User: A loop glutamine sits amid the binder's side chains at this site on UPF0235 protein CMO62_04275, from Verrucomicrobiota. How does this nanobody engage it?

Target: MPKYVQETDQGVILAIRVQPRASRNEIIADLGDEQLKVRIAAPPTDSAANKALTKFIAKSLDVPPRSVSLIRGDKNRSKVLLIANTDAASVLAKIHK

Starting nanobody: QVQLVESGGGMVQPGGSLRLSCAASGFPFSDYAASWVRRAPGKGPEWVSTIVQDGSDTSYADSVKGRFTISRDNAKNTLYLQMNSLKPEDTALYYCATIGVVGFIIDEHWGQGTQVTVSS

Predicted complex (target, then binder):
């Protein structure tokens, strides 16, 4: 289990490091990392980057966008998402496809 | 002592409304995201809704979207769920839950639940 994925009774926690102003949205998964690296092609504003991140993660994991909550790091490139109604195995399968 | 205490459940006819409350104590409630989770008879837990720490973002399961509204009052350490247009399938034990990141540790708290019964 990579350190950036944790299963809880309320859903899956993802610890993420965001790189804004990318040429495209991209997940860069390395099993040894403490944070999942995510490149975002959004402007560098906190609001735009956060919206782009949650939308991209929801699409990547094939979960409803409404099940993804940003629970830490609103103004920080190190972010924590809670993804409701899923499990760690499902999340890992989508990240490391 | 950490406590989450739900209230406001009861019996209501289809189409009715209820407002659930969850009183939090013994931990810094405003540092935690909060959720409602329900358990219908004979079924496992079903996530209903989540609200982030400052209330600026909310999320809902498809089954309740447009009918239920989650809110919080951090000054009163209280979480709410306004339930409108209730249906028999909303019958369940409704739990208040919180989750936060404290250092490197995921910290979860759960209430004991309040019963909602929607029946003619």
């Amino acid at each position: 289990m990579p350190k950036y994925v944790q299963e809880t009774d309320q859903g899956v926690i993802l610890a993420i490091r965001v790189q804004p102003r990318a040429s495209r949205n991209e997940i860069i998964a390395d099993l040894g990392d403490e944070q999942l690296k995510v490149r975002i092609a959004a402007p560098p504003t906190d609001s735009a980057a956060n919206k782009a991140l949650t939308k991209f993660i929801a699409k990547s994991l094939d979960v409803p966008p409404r099940s993804v909550s940003l629970i830490r790091g609103d103004k920080n490139r190190s972010k924590v998402l809670l993804i409701a109604n899923t499990d760690a195995a499902s999340v890992l399968a989508k990240i490391h496809k | 002592q950490v406590q989450l205490v739900e209230s406001g459940g009861g019996m209501v006819q289809p189409g009715g409304s209820l407002r659930l409350s969850c009183a939090a104590s013994g931990f810094p409630f405003s540092d935690y995201a909060a959720s409602w989770v329900r358990r219908a008879p004979g079924k496992g837990p079903e996530w209903v809704s989540t609200i982030v720490q400052d209330g600026s973002d909310t999320s809902y399961a498809d089954s309740v979207k447009g009918r239920f509204t989650i809110s919080r009052d951090n000054a009163k350490n209280t979480l709410y769920l306004q339930m409108n247009s209730l249906k028999p399938e909303d019958t369940a034990l409704y739990y208040c839950a919180t989750i936060g990141v404290v250092g490197f540790i995921i910290d979860e708290h759960w209430g004991q639940g309040t019963q909602v019964t929607v029946s003619s």

Model: All structures here are computed models, and the binding outcomes are predictions drawn from them, not measurements. Numbering runs sequentially along each chain, without an antibody scheme.

That glutamine, target Gln10, meets binder Ala97, Thr98, Ile99 and Glu108 in CDR3, plus framework Trp110. Elsewhere, binder Ala33 and Gln53 rest against target Ile71, and binder Asp62 forms a salt bridge with target Arg66. Each mutant is built from and compared with the reference, the best nanobody so far.

User: Does Ile106Thr/Glu108His do anything to binding?

Model: Yes, it greatly weakens predicted binding. In the reference's CDR3, Ile106 touches target Ile13, while Glu108 hydrogen-bonds to target Asp9 and Gln10. The mutant has no reliable pose, and neither substitution can be blamed individually.

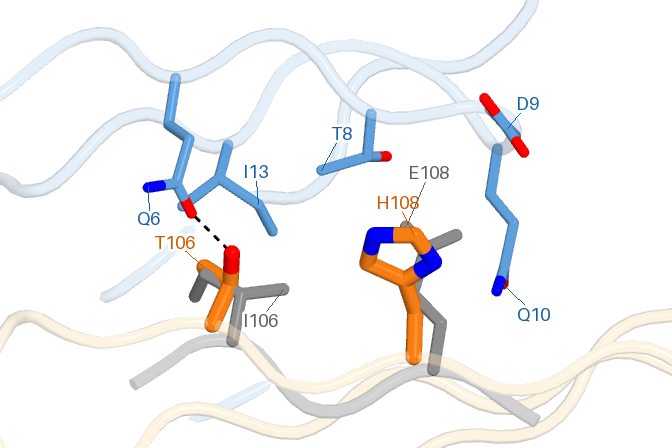
Ile106Thr/Glu108His, with old side chains gray, new ones orange, and target residues including Asp9, Gln10 and Ile13 blue. The close-ups each come from a single predicted structure, whose polar contacts are dashed; the discussion ignores those that don't recur across predictions.

User: Would you keep Ala97Thr or drop it?

Model: Drop it; predicted binding suffers badly. Like alanine, threonine lies against target Gln10, and it adds a hydrogen bond, but binder Glu108 loses its bond to that residue's backbone. The branched side chain may crowd the loop.

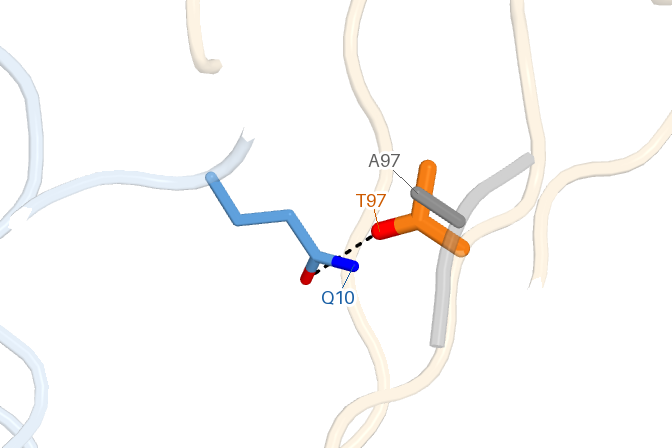
Ala97Thr beside target Gln10.

User: Does Ile99Thr weaken or strengthen the grip?

Model: It weakens the predicted grip sharply. Binder Ile99 nestles among target Thr8, Gln10, Ile13 and Leu82, whereas the mutant cannot be placed with confidence. Smaller, polar threonine probably covers this partly hydrophobic patch poorly.

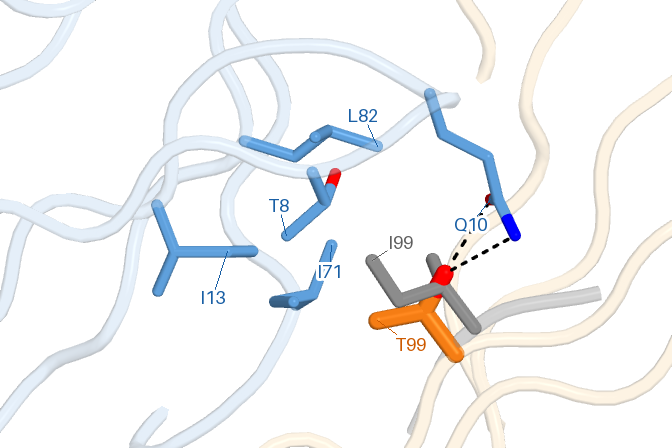
Ile99Thr among target Thr8, Gln10, Ile13 and Leu82.

User: Does Ser35Phe/Ile106Leu affect binding at all?

Model: Yes, modelled binding is much weaker. Ser35 in CDR1 only grazes target Gln10, and binder Ile106 meets target Ile13. Phenylalanine may be too bulky, but with paired substitutions and no dependable pose, that is conjecture.

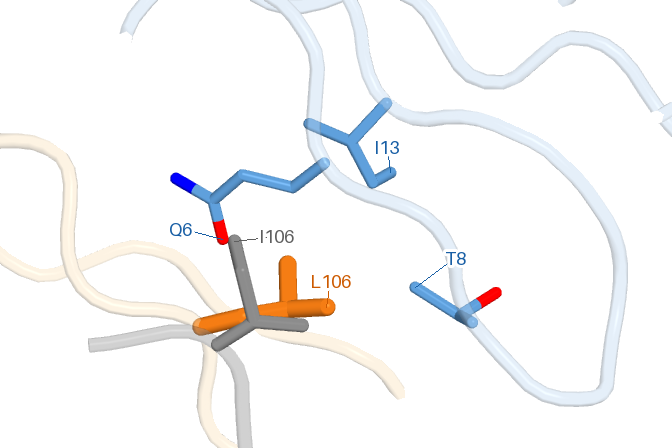
Ile106Leu near target Gln6, Thr8 and Ile13.

User: Is Gln53Tyr/Ile99Tyr one to keep or drop?

Model: Drop it; computed binding falls steeply. Gln53 in CDR2 hydrogen-bonds to the backbone of target Ile71, and binder Ile99 fills the patch by target Leu82. No convincing complex emerges with the tyrosines, and either ring could be responsible.

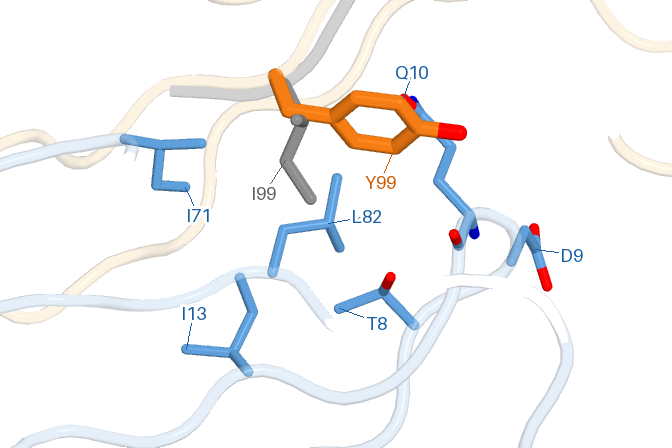
Ile99Tyr overlaid on the reference pose, near target Gln10, Ile13 and Leu82.

User: Does Gln53Pro loosen or tighten the hold?

Model: It tightens the predicted hold, and this mutant becomes the reference. Proline stays against target Ile71 but gives up glutamine's hydrogen bond. Binder Val101 trades packing against target Arg72 for a backbone hydrogen bond, and binder Ile106 reaches target Gln6. Meanwhile, binder Trp47 leaves target Ser67, and binder Glu108 loses its bond to the target's Gln10 backbone. Proline's rigid ring may steady CDR2 enough to outweigh those losses.

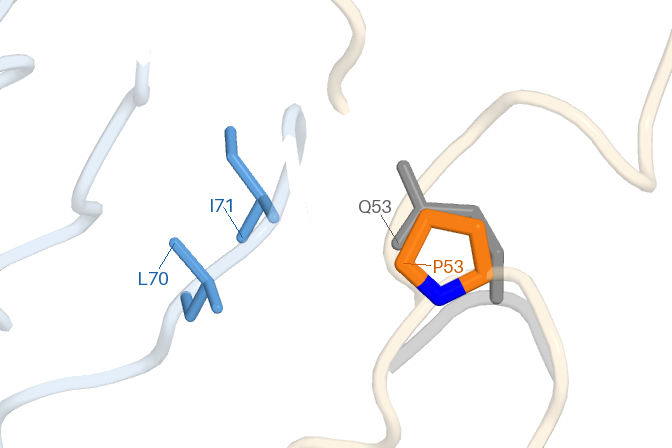
Gln53Pro beside target Leu70 and Ile71.

User: Does Glu108His alone change binding?

Model: Yes, it is expected to weaken it greatly. Glutamate hydrogen-bonds to the target's Asp9 backbone and Gln10 side chain, while histidine merely brushes both residues. Those bonds apparently matter more than relieving the repulsion with Asp9, even though binder Trp110 gains a hydrogen bond there.

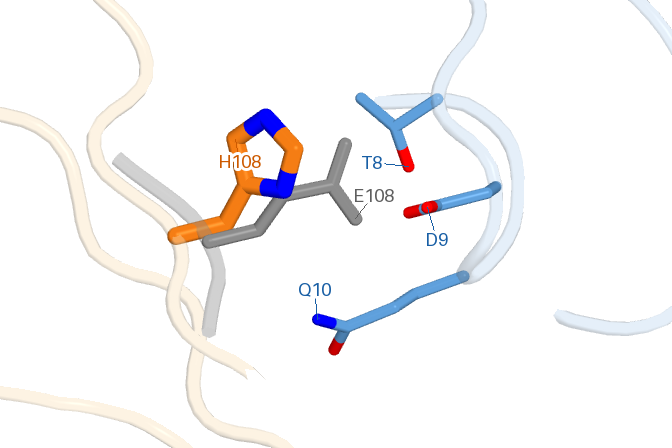
Glu108His beside target Thr8, Asp9 and Gln10.

User: Would you keep or discard Ser35Asn?

Model: Keep it; predicted binding improves, and it joins Gln53Pro in the reference. Serine scarcely reaches target Gln10, but asparagine's longer amide side chain hydrogen-bonds to it. Binder Glu108 also regains its bond to that glutamine's backbone, suggesting that these polar contacts reinforce each other.

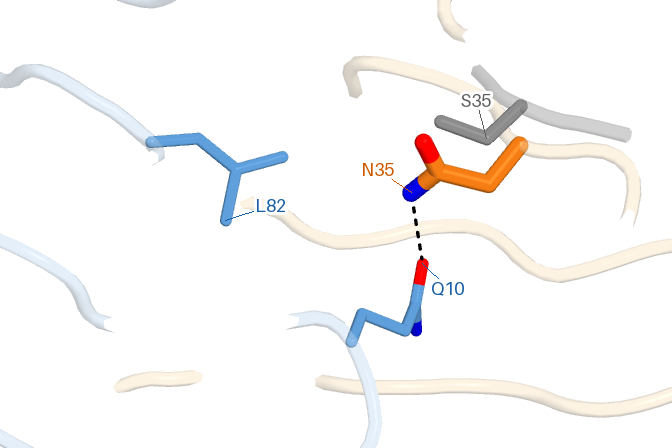
Ser35Asn near target Gln10 and Leu82.

User: Is the grip weaker or stronger with Phe104His/Ile106Val?

Model: Stronger, by prediction, so both CDR3 substitutions enter the reference. Phenylalanine skims target Gln6, and histidine skims target Glu34 as well. Valine retains isoleucine's contacts with target Gln6 and Ile13 but loses Thr8. These small shifts neither explain the gain nor show which substitution supplies it.

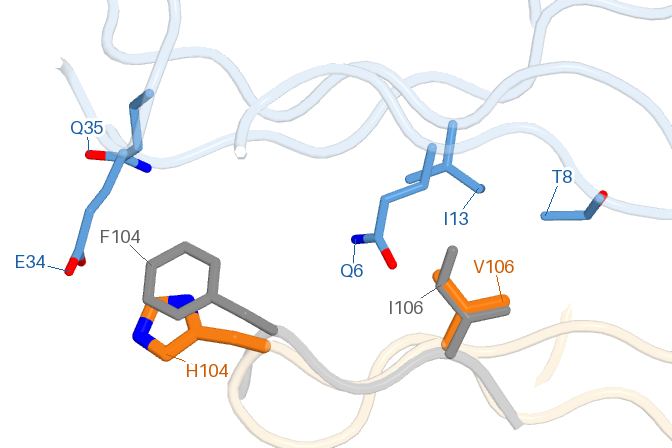
Phe104His/Ile106Val near target Gln6, Thr8, Ile13 and Glu34.

User: Does Val101Met do anything to binding?

Model: Not really; it is predicted to be neutral, so the reference keeps valine. Methionine preserves this CDR3 position's packing against target Arg72 and Val80, while losing the Ile13 contact and the backbone bond to Arg72. The remaining packing may suffice.

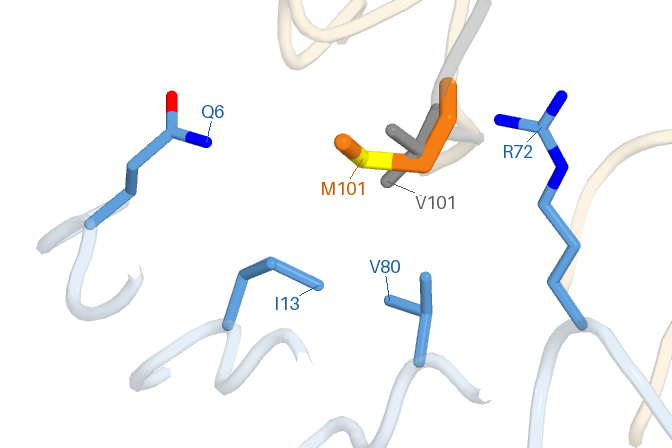
Val101Met among target Ile13, Arg72 and Val80.

User: On the present reference, would you keep Glu108His?

Model: Drop it; modelled binding suffers severely. Glutamate lies against target Thr8 and Asp9 and hydrogen-bonds to Asp9 and Gln10, whereas histidine bonds only to Asp9. Binder Trp110 gains a bond to that aspartate and binder Asp62 settles against target Arg66, but neither seems to replace the lost hold on Gln10.

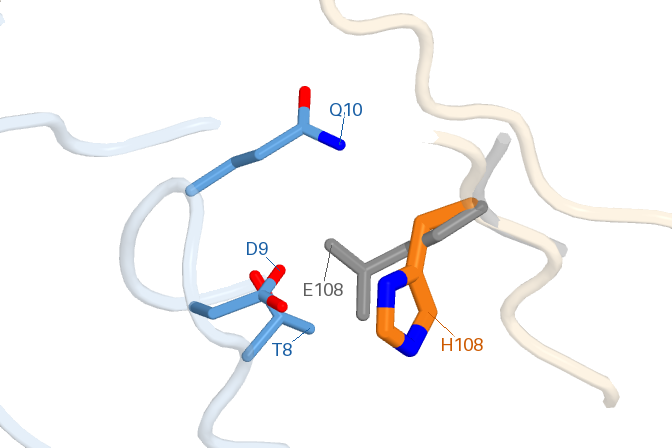
Glu108His with target Thr8, Asp9 and Gln10.

User: Does Ala33Phe/Ile99Arg strengthen or weaken the hold?

Model: It weakens the computed hold drastically, leaving no trustworthy pose. Ala33 in CDR1 normally touches target Ile71, and binder Ile99 covers target Ile13 and Leu82. Added bulk at the former or buried charge at the latter could be the cause.

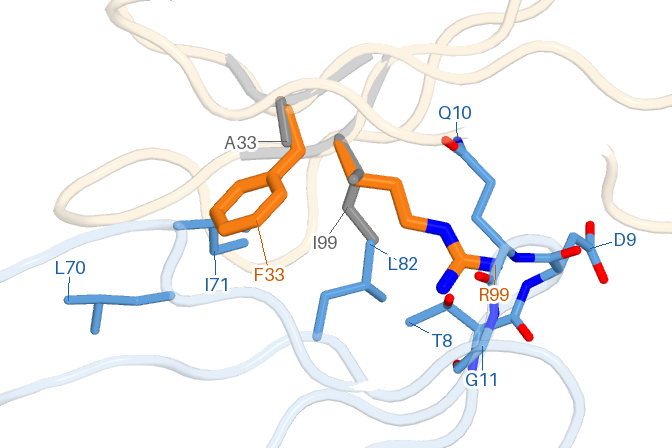
Ala33Phe/Ile99Arg overlaid on the reference pose, near target Gln10, Ile71 and Leu82.

User: Does Ala97Leu make any difference?

Model: Yes, predicted binding is far weaker. Leucine still contacts target Gln10, but binder Thr98 loses its backbone bond there, and packing is lost at target Arg66 and Val80. New contacts from binder Trp47, Val106 and Trp110 do not compensate. Together with threonine's result, this suggests that only a small side chain fits.

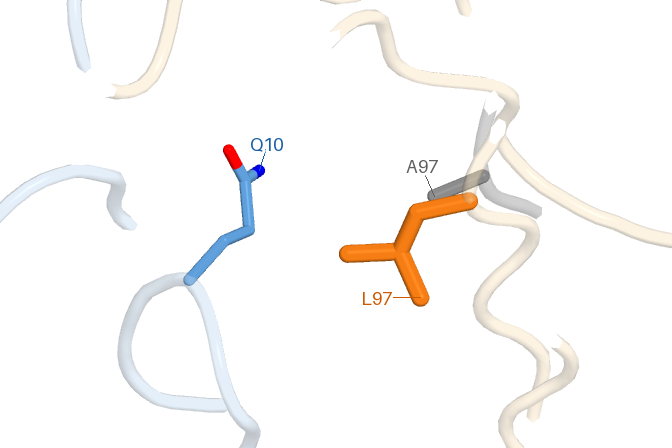
Ala97Leu beside target Gln10.

User: Should Pro28Ile stay or go?

Model: Either way; predicted binding hardly shifts, and the reference retains proline. Neither side chain at this CDR1 position makes a lasting target contact, which probably explains the indifference.

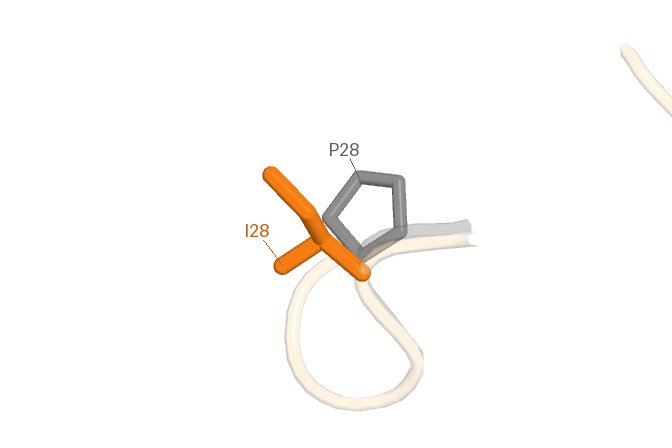
Pro28Ile, with no target residue close enough to draw.

User: Which way does Thr98Arg/Val102Ile move the grip?

Model: Toward a much weaker one, the models predict. Binder Thr98 bonds through its backbone to target Gln10, and binder Val102 only brushes target Arg72. The mutant's placement is too uncertain for contacts to explain the loss or separate the substitutions.

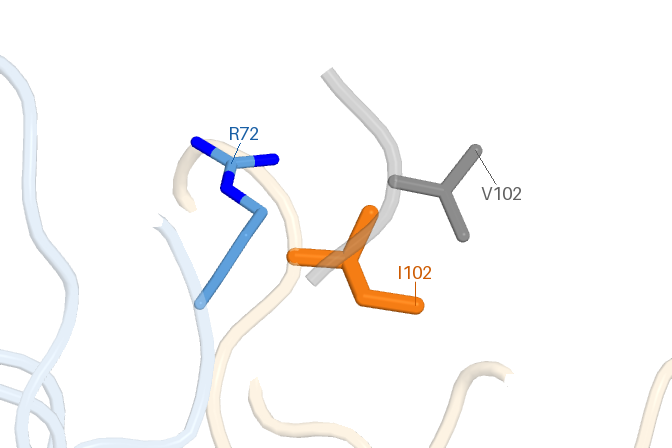
Val102Ile overlaid on the reference pose, near target Arg72.

User: Does Pro53Met alter binding at all?

Model: Yes, it weakens predicted binding. Proline sits against target Ile71, while methionine only grazes Ile71 and Arg72. Binder Val101 loses its packing against that arginine, and binder Gly103 its backbone bond to it. A compact, rigid residue may seat the neighbouring CDR3 better.

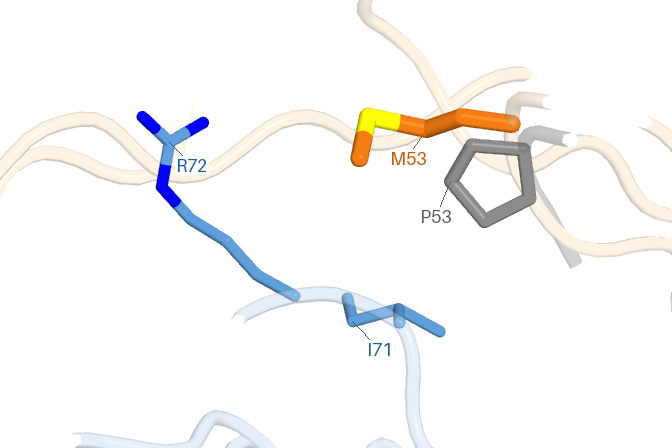
Pro53Met beside target Ile71 and Arg72.

User: Would you retain Ala33Asp or drop it?

Model: Drop it; expected binding suffers heavily, and no reliable pose remains. Alanine's methyl group rests on target Ile71. Aspartate would probably pay a steep price to shed water against that hydrophobic side chain.

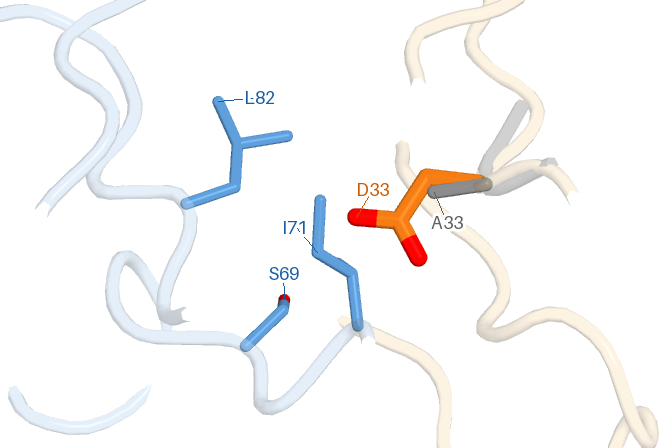
Ala33Asp overlaid on the reference pose, near target Ser69, Ile71 and Leu82.

User: Does Thr98Ala/Val101Tyr weaken or strengthen the grip?

Model: Neither; the predicted grip is essentially unchanged, and the reference stands. Alanine keeps the backbone bond to target Gln10, which needs no threonine hydroxyl. Tyrosine keeps valine's contacts with target Ile13, Arg72 and Val80, although binder Gly103 loses its bond to Arg72.

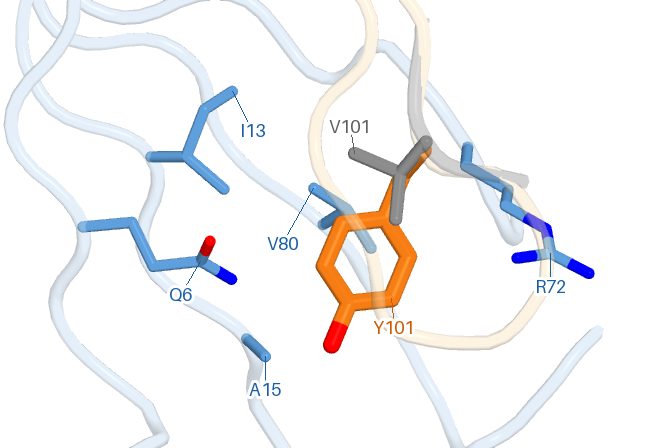
Val101Tyr among target Ile13, Arg72 and Val80.

User: Which design comes out best, and what does this target want?

Model: The best carries Ser35Asn/Gln53Pro/Phe104His/Ile106Val. It is predicted to bind far better than the start, with a confidently modelled interface.

Final nanobody: QVQLVESGGGMVQPGGSLRLSCAASGFPFSDYAANWVRRAPGKGPEWVSTIVPDGSDTSYADSVKGRFTISRDNAKNTLYLQMNSLKPEDTALYYCATIGVVGHIVDEHWGQGTQVTVSS

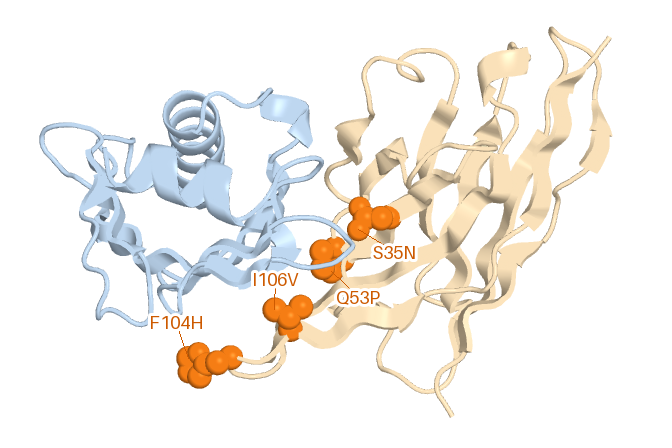
The whole final complex, with the target pale blue, the binder pale orange and the substituted side chains as orange spheres.

The predictions favor surrounding target Gln10 with hydrogen bonds from binder Asn35, Glu108 and the backbone of residue 98, with a small Ala97 alongside. On the target's strands they favor compact nonpolar side chains: binder Ile99 against Ile13 and Leu82, and binder Ala33 and Pro53 against Ile71. The backbones of binder Val101 and Gly103 hold target Arg72, while binder Asp62 pairs with target Arg66. Binder position 101 appears to accept larger hydrophobic residues, and His104 and Val106 are supported only as a pair.

In the binder, the predictions argue against enlarging Ala97, putting histidine at 108, threonine at 99 or aspartate at 33, and exchanging Pro53 for flexible methionine.